# A minibinder against a bacterial universal stress protein

Our starting design was a 94-residue minibinder that sat against a bacterial universal stress protein, holding it with a strand and a helix. None of these binders was made or tested, and every structure and outcome here was computed.

The target sequence: MFSHILIPTDGSRASEKAVRAGLDFARETGAKVTAYYAVSPRSHRVYGEGYQFPSGGDAGKEFARRAQKADAKYMLKIARAARDAGVAFDSVISESSPAKGIVEAAKRRDCDIIFMGTRALGGVSKLVRGSVTDQVLRGSKIPVLVYRD

The starting binder: MKKPEIAKELLEKFLEEGVFLAPASPDIYILTLPKGREKGKEPLEELEEFLKVFVKILKRKYSKTYKKYLSKEQYKKAIEIYEEAIKILKKLEK

The two are predicted to dock like this:
């Protein structure tokens, strides 16, 4: 019986649909869920693109604070969805989003299955079936369940 | 081809490739059971457990998304194919 599911998400509407489907699967199995939140590097790249970032780092700290705050709001939304479904829930926030990071997080958290979506309707290509999904499927040492909406 | 035969072909491909593809479903579930796994049960036992949960979910939920892609009859046919696969897996345990 599956007991601990890793669900990668990036905050997009498409990945949120996959998270909700994964919570439904967790409810039926009695498994707990770890959400692996892949932070977009855009918040840090906006810092470095097209203009000099102020020295001393205050603007850089403010960008990081805004990204962390938006990430926290999304993760609270997912945590509420898990609570409403009666699913034990935890989260990991990571700036590293390649398939290796997903596989390593599943190992560190003792997950016994990875549940991930195949279609980027919200624009996060790293979780789209193709490069990221194929890499997770090839690199995982535990079962991978791929959901397509 | 009859439903038990379709289910048998799906299970044979799973044994060969370690990948289970759910045909005729708008939610294409690909279950991979990698060789040399550090955790998990025997591949066929884990597939049976997955299919039992999957069928239970599908019977409960005929979503608006499924109605866009499948008729009720096609949806029922897919569920019946998975039920036939579960029956085959149960016989193999004995």
């Amino acid at each position: 019986m599956f007991s601990h599911i890793l669900i990668p998400t990036d905050g997009s509407r498409a990945s949120e649909k996959a998270v909700r489907a994964g919570l439904d699967f967790a409810r039926e199995t009695g498994a707990k869920v770890t959400a692996y939140y892949a932070v977009s590097p855009r918040s840090h790249r906006v810092y470095g693109e097209g203009y000099q970032f102020p020295s001393g780092g205050d603007a850089g700290k403010e960008f990081a604070r805004r990204a962390q705050k938006a990430d926290a709001k999304y993760m609270l939304k997912i945590a509420r969805a898990a609570r409403d479904a009666g699913v034990a829930f935890d989260s990991v926030i990571s700036e590293s989003s390649p398939a290796k990071g997903i596989v390593e997080a599943a190992k560190r958290r003792d997950c016994d299955i990875i549940f991930m979506g195949t279609r980027a309707l919200g624009g996060v290509s790293k979780l789209v079936r193709g490069s990221v999904t194929d890499q997770v499927l090839r690199g995982s040492k535990i079962p991978v369940l791929v959901y397509r909406d | 081809m009859k439903k038990p035969e379709i289910a048998k072909e799906l299970l044979e491909k799973f044994l060969e490739e370690g990948v289970f593809l759910a045909p005729a479903s708008p939610d294409i579930y690909i279950l991979t059971l990698p060789k040399g796994r550090e955790k998990g049960k025997e591949p066929l036992e884990e597939l049976e457990e997955f299919l039992k949960v999957f069928v239970k979910i599908l019977k409960r939920k005929y979503s608006k998304t499924y109605k866009k892609y499948l008729s009720k009859e096609q949806y029922k046919k897919a569920i019946e194919i998975y039920e036939e696969a579960i029956k085959i897996l149960k016989k193999l345990e004995k």

The binder's second strand ran alongside the target's last strand, with I30 and T32 hydrogen bonded to the backbone of target V146 and V144. Binder Y29 lay against target F115, L145 and Y147. The binder's second helix brought F50, V53 and I57 onto target F25, while its R60 and K61 formed salt bridges with target E28 and D24. Each candidate was built from the running best and compared with it.

## Helix 2 and the loops around the strand

We began with R60P, in the binder's second helix, and predicted affinity fell. The arginine had paired with target E28, despite lying near the like-charged R27. With proline, the calculation could not place the binder reliably. Proline has no charge and no backbone NH, so it probably cost the salt bridge and disturbed the helix too.

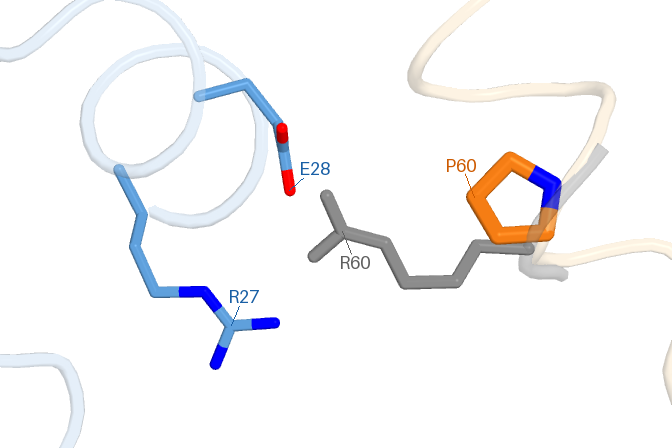
R60P overlaid on the earlier pose near target R27 and E28, with the old side chain gray, the new one orange and target residues blue. These views use one predicted model apiece and draw its polar contacts as dashes; only those that persist from model to model count as bonds in the text.

The next candidate combined P34V, E46D and E49D, and it scored below the running best. Binder P34 had rested on target K141 and I142, E46 on F2, and E49 on M1, whose backbone it also hydrogen bonded. No dependable pose emerged. Aspartate is shorter than glutamate and less suited to a helix, and valine lacks proline's rigidity, so any of the three could have contributed.

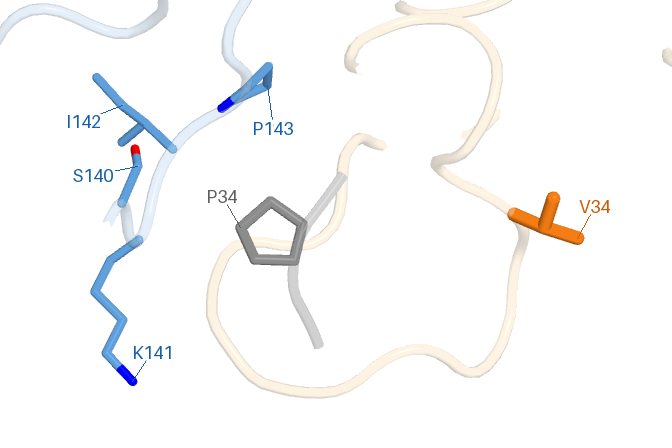
P34V overlaid on the earlier pose, beside target S140, K141, I142 and P143.

Together, I57H, R60N and K61N were predicted to destabilize the complex. The binder's isoleucine had covered target F25 and E28, and its two basic residues had paired with E28 and D24. The new arrangement was uncertain, but neutral asparagines cannot make those salt bridges, and histidine is probably a poorer partner for that nonpolar surface.

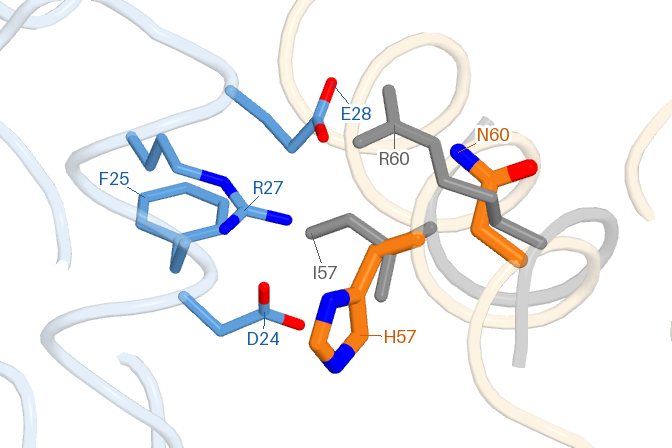
I57H and R60N overlaid on the earlier pose, with target D24, F25, R27 and E28.

P26L, just ahead of the binder's strand, was disfavored by the calculation. The proline had only grazed target R148 and D149, and the leucine variant had no trustworthy pose, so contacts explained little. Perhaps proline held the loop in a shape that positioned the strand.

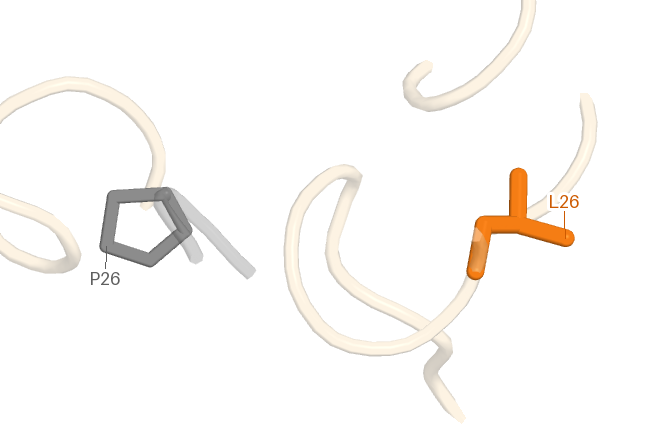
P26L overlaid on the earlier pose, with no target residue near enough to be drawn.

## The rim of the interface

With D27E, K39R and K41R, predicted affinity was essentially unchanged. Binder D27 had lain against target Y147, near the like-charged D149. Glutamate kept the packing, added a hydrogen bond to Y147 and no longer had that close approach. Binder R41 reached target M1 and F2, where lysine had just brushed M1, and binder E49 gained contact with F2. However, R39 lost the lysine's salt bridge to target D110. Gains and losses may have cancelled, and the substitutions were not kept.

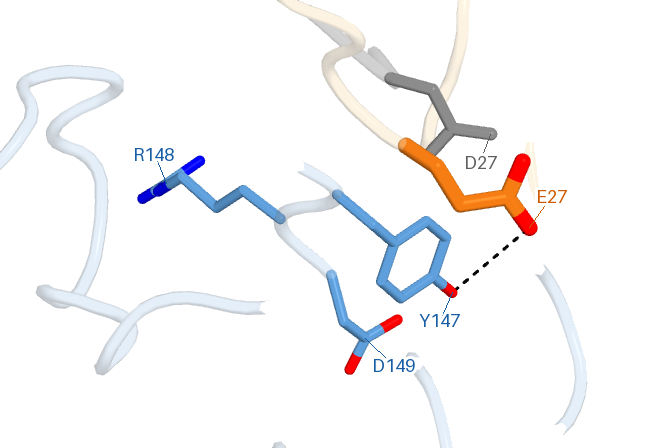
D27E beside target Y147, R148 and D149.

I30M scored about level with the running best. Methionine preserved the binder's backbone hydrogen bond with target V146 and added side-chain packing on L137 and V146. Its flexibility may have offset the extra contact, and isoleucine stayed.

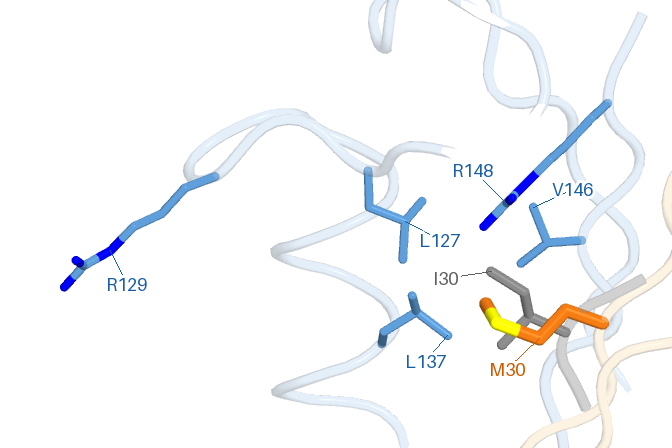
I30M among target L127, R129, L137, V146 and R148.

For K56R, the calculation showed no real preference. The binder's lysine had simply leaned on target E28, whereas arginine formed a salt bridge with it and a hydrogen bond to its backbone. Polar contacts at a rim compete with water, which may be why they brought so little. We carried on with lysine.

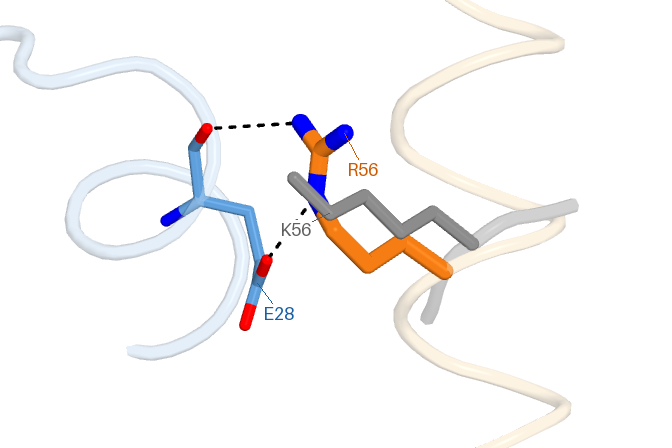
K56R next to target E28.

## The helix face and the paired strand

F50W was predicted to bind worse. The binder's phenylalanine had nestled against target F25 and L145, where the target's helix meets its sheet. The tryptophan variant could not be positioned with confidence, and the likeliest reading was that its larger ring did not fit there.

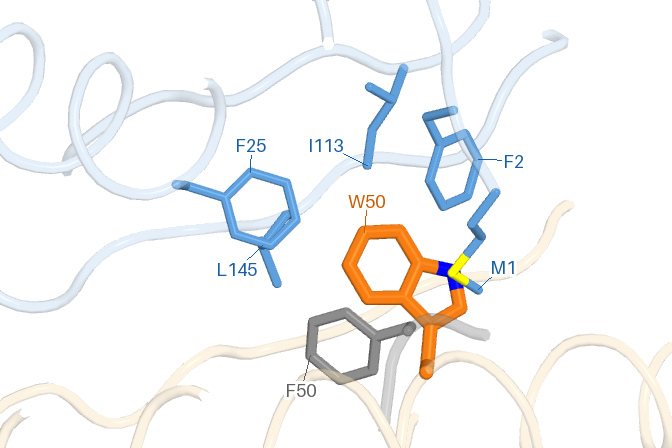
F50W among target M1, F2, F25, I113 and L145.

When the binder took D27Y, predicted affinity dropped. Aspartate had touched target Y147, and replacing it removed a negative charge near target D149, which might sound helpful. Yet no reliable pose remained. A bulky ring may have been hard to accommodate at the start of the strand, where a small polar residue could also help shape the turn.

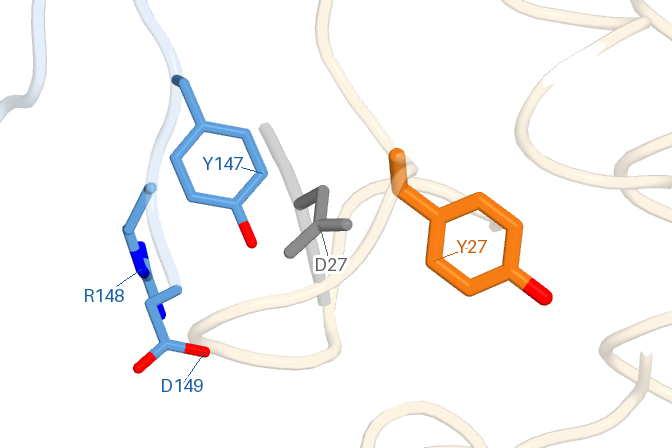
D27Y overlaid on the earlier pose, near target Y147, R148 and D149.

T32Q was predicted to stabilize the complex, and it became the running best. Glutamine retained the binder's packing on target L137 and its backbone pairing with V144, but gave up threonine's additional hydrogen bond to the V144 backbone. Nearby, binder P34 gained contact with target P143. A small shift that seated the loop more snugly could explain the gain, though the contacts did not establish it.

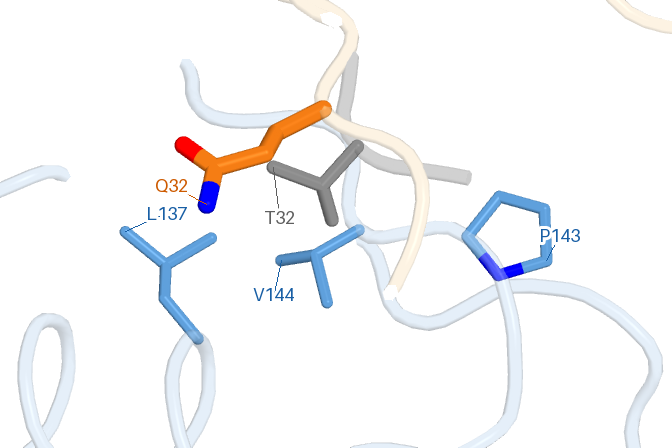
T32Q with target L137, P143 and V144.

## The ends of the strand and the acidic patch

Building on Q32, the combination I28L, P34S and R37M scored far below the running best. Binder I28 had packed on target R148 and paired with its backbone, P34 had covered target K141, I142 and P143, and R37 had hardly reached the target. The candidate's placement was unresolved. Leucine favors strands less than isoleucine, and serine is more flexible than proline, so both ends of the strand may have loosened.

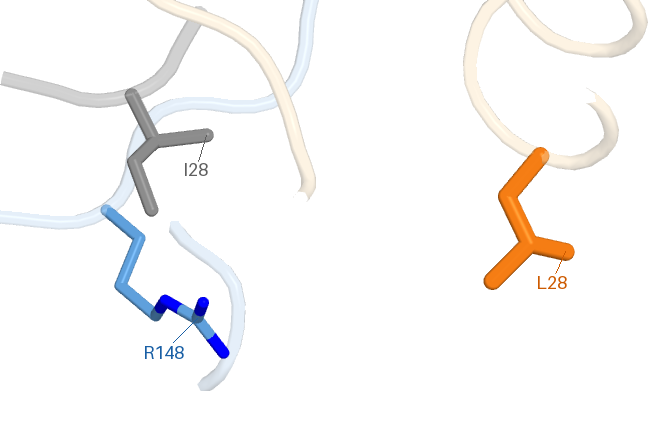
I28L overlaid on the earlier pose, beside target R148.

R60K was predicted to bind less well. In the running best, the binder's arginine bridged to both D24 and E28 of the target. Lysine kept only the E28 bridge, although it also avoided the close approach to target R27. This suggested that positive charge alone was insufficient, and that arginine's long, broad head suited the spacing of the two acids.

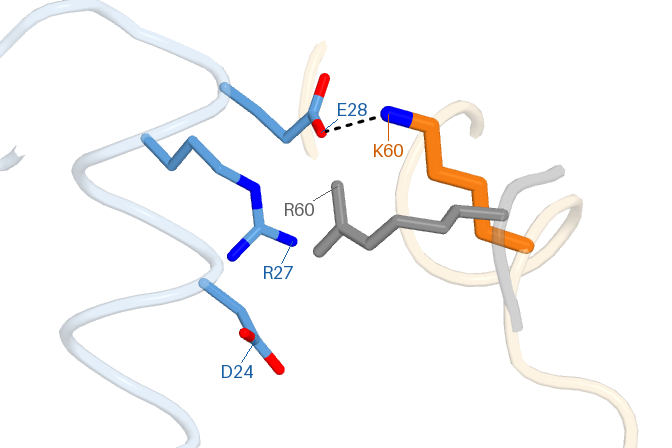
R60K facing target D24, R27 and E28.

D27L, P34D and R60I came as a set, and predicted affinity fell sharply. By now binder D27 was hydrogen bonded to target Y147, something a leucine side chain cannot do. Aspartate put a charge where P34 had packed on the target's K141 to P143 loop, and isoleucine could not replace R60's salt bridges. With no credible pose, the loss could not be apportioned.

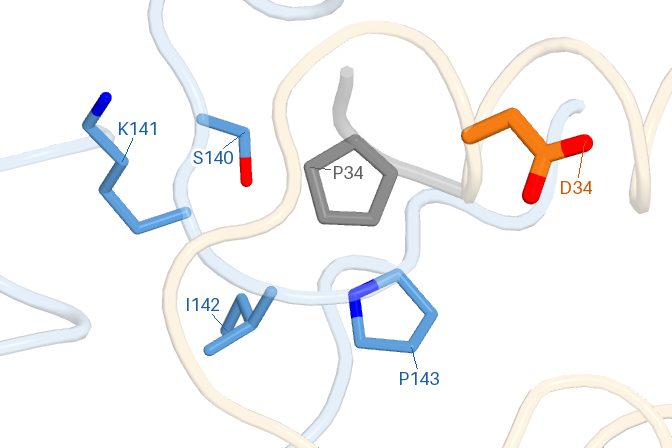
P34D overlaid on the earlier pose, beside target S140, K141, I142 and P143.

A candidate carrying D27E, I28V and Y29K was strongly disfavored by the calculation. These binder positions had met target Y147, R148 and the patch of F115, L145 and Y147, respectively, and the variant yielded no firm pose. D27E had been tolerated in an earlier combination, and valine is a natural strand residue. Suspicion therefore fell on Y29K, which offered a charge to a largely nonpolar patch, although it was never tried alone.

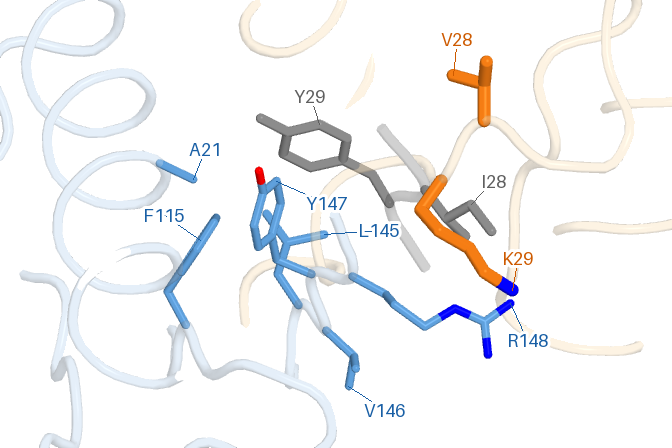
Y29K and I28V overlaid on the earlier pose, with target A21, F115 and L145 through R148.

## Around P143 and the target's N-terminus

D27R, L33F and K41I together were predicted to bind much worse. Binder D27 had hydrogen bonded to target Y147, L33 had rested on P143, and K41 had made only glancing contact with M1. The new binding geometry was unclear. Arginine might have been drawn to target D149, but target R148 was also close, and either arginine or phenylalanine may have been too bulky for its site.

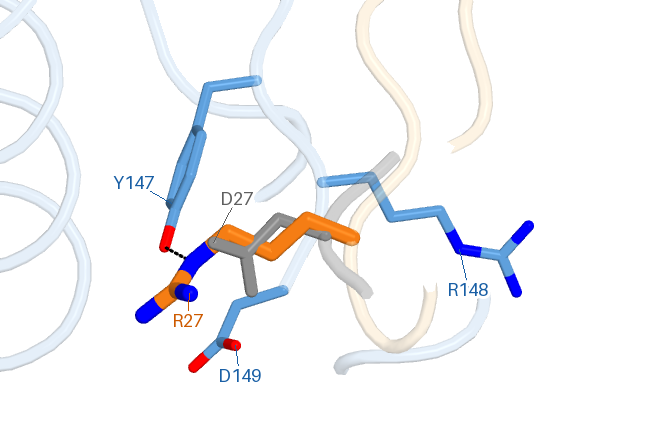
D27R near target Y147, R148 and D149.

With L31V, P34N and G36Y, the predicted complex was greatly destabilized. Binder L31 had only skimmed target I113 and P143 through L145, P34 had lain on the target's loop, and G36 had made no lasting contact. The calculation did not settle on a pose. Valine would reach less far than leucine, and replacing both proline and glycine could have reshaped the binder's loop.

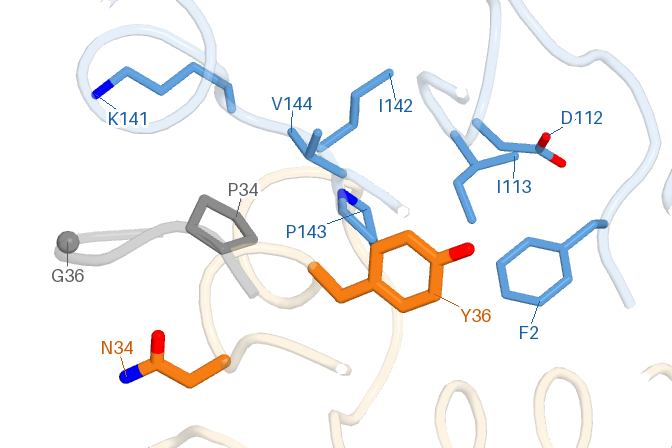
P34N and G36Y overlaid on the earlier pose, with target F2, D112, I113 and K141 through V144.

The substitutions L31F, E49A and V53T scored far above the running best, and all were kept. Where binder L31 had made only light contact, phenylalanine packed against target F2, I113 and P143. Alanine stayed against target M1 and F2 but lost glutamate's hydrogen bond to the M1 backbone. Threonine kept valine's contacts with target F25 and T29 and also touched E28, while binder L33 lost contact with P143. Filling a hydrophobic hollow with F31 was the most appealing explanation, but no candidate separated it from the other two substitutions.

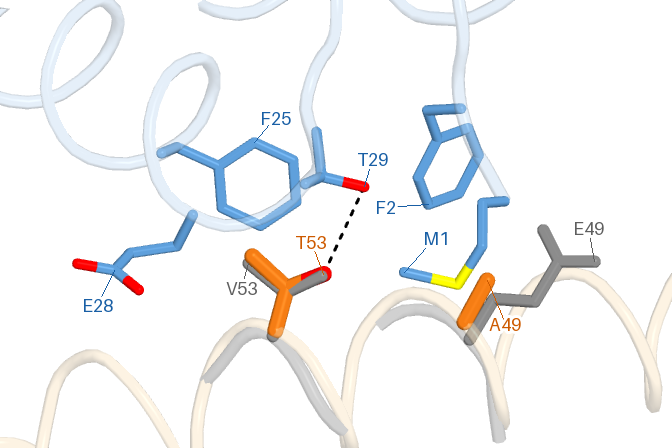
V53T and E49A with target M1, F2, F25, E28 and T29.

## The interface as a whole

That candidate was the best overall, differing from the start by L31F, T32Q, E49A and V53T. It was predicted to bind far better than the starting design, with a confidently modelled interface.

The final binder: MKKPEIAKELLEKFLEEGVFLAPASPDIYIFQLPKGREKGKEPLEELEAFLKTFVKILKRKYSKTYKKYLSKEQYKKAIEIYEEAIKILKKLEK

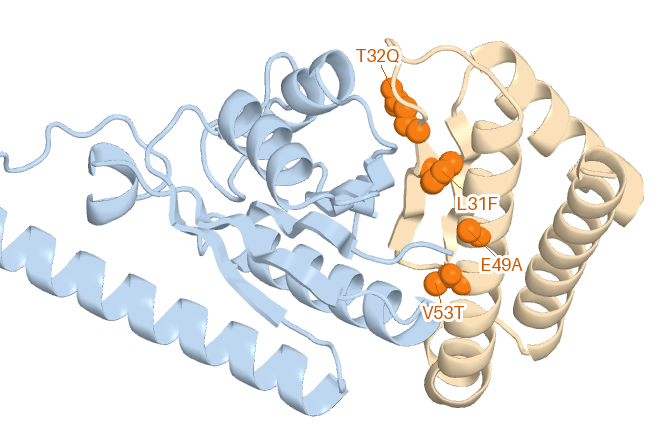
The final complex, with the target pale blue, the binder pale orange and the side chains that differ from the start as orange spheres.

So what did this target want? The predictions favored a binder strand paired through positions 28, 30 and 32 with the backbone of target R148, V146 and V144. Glutamine was preferred to threonine at 32, and either isoleucine or methionine served at 30. In the best design, aromatic side chains covered the neighboring hydrophobic surface: Y29 on target F115, L145 and Y147, F31 on F2, I113 and P143, and F50 on F25 and L145.

Along the binder's helix, the calculation favored arginine at 60, spanning target D24 and E28, and it accepted small residues at 49 and 53, with isoleucine at 57 against target F25. It also favored keeping P26 and an acidic residue at 27. Every candidate that replaced P34 scored lower, though always with other substitutions present.

The predictions argued against tryptophan at 50, tyrosine at 27, even a conservative replacement of R60 and, less certainly, a charge at 29. Extra polar contacts at the rim brought no clear predicted benefit. The favored binder kept its strand paired, filled the hydrophobic surface without crowding it, and held an arginine between the target's two acids.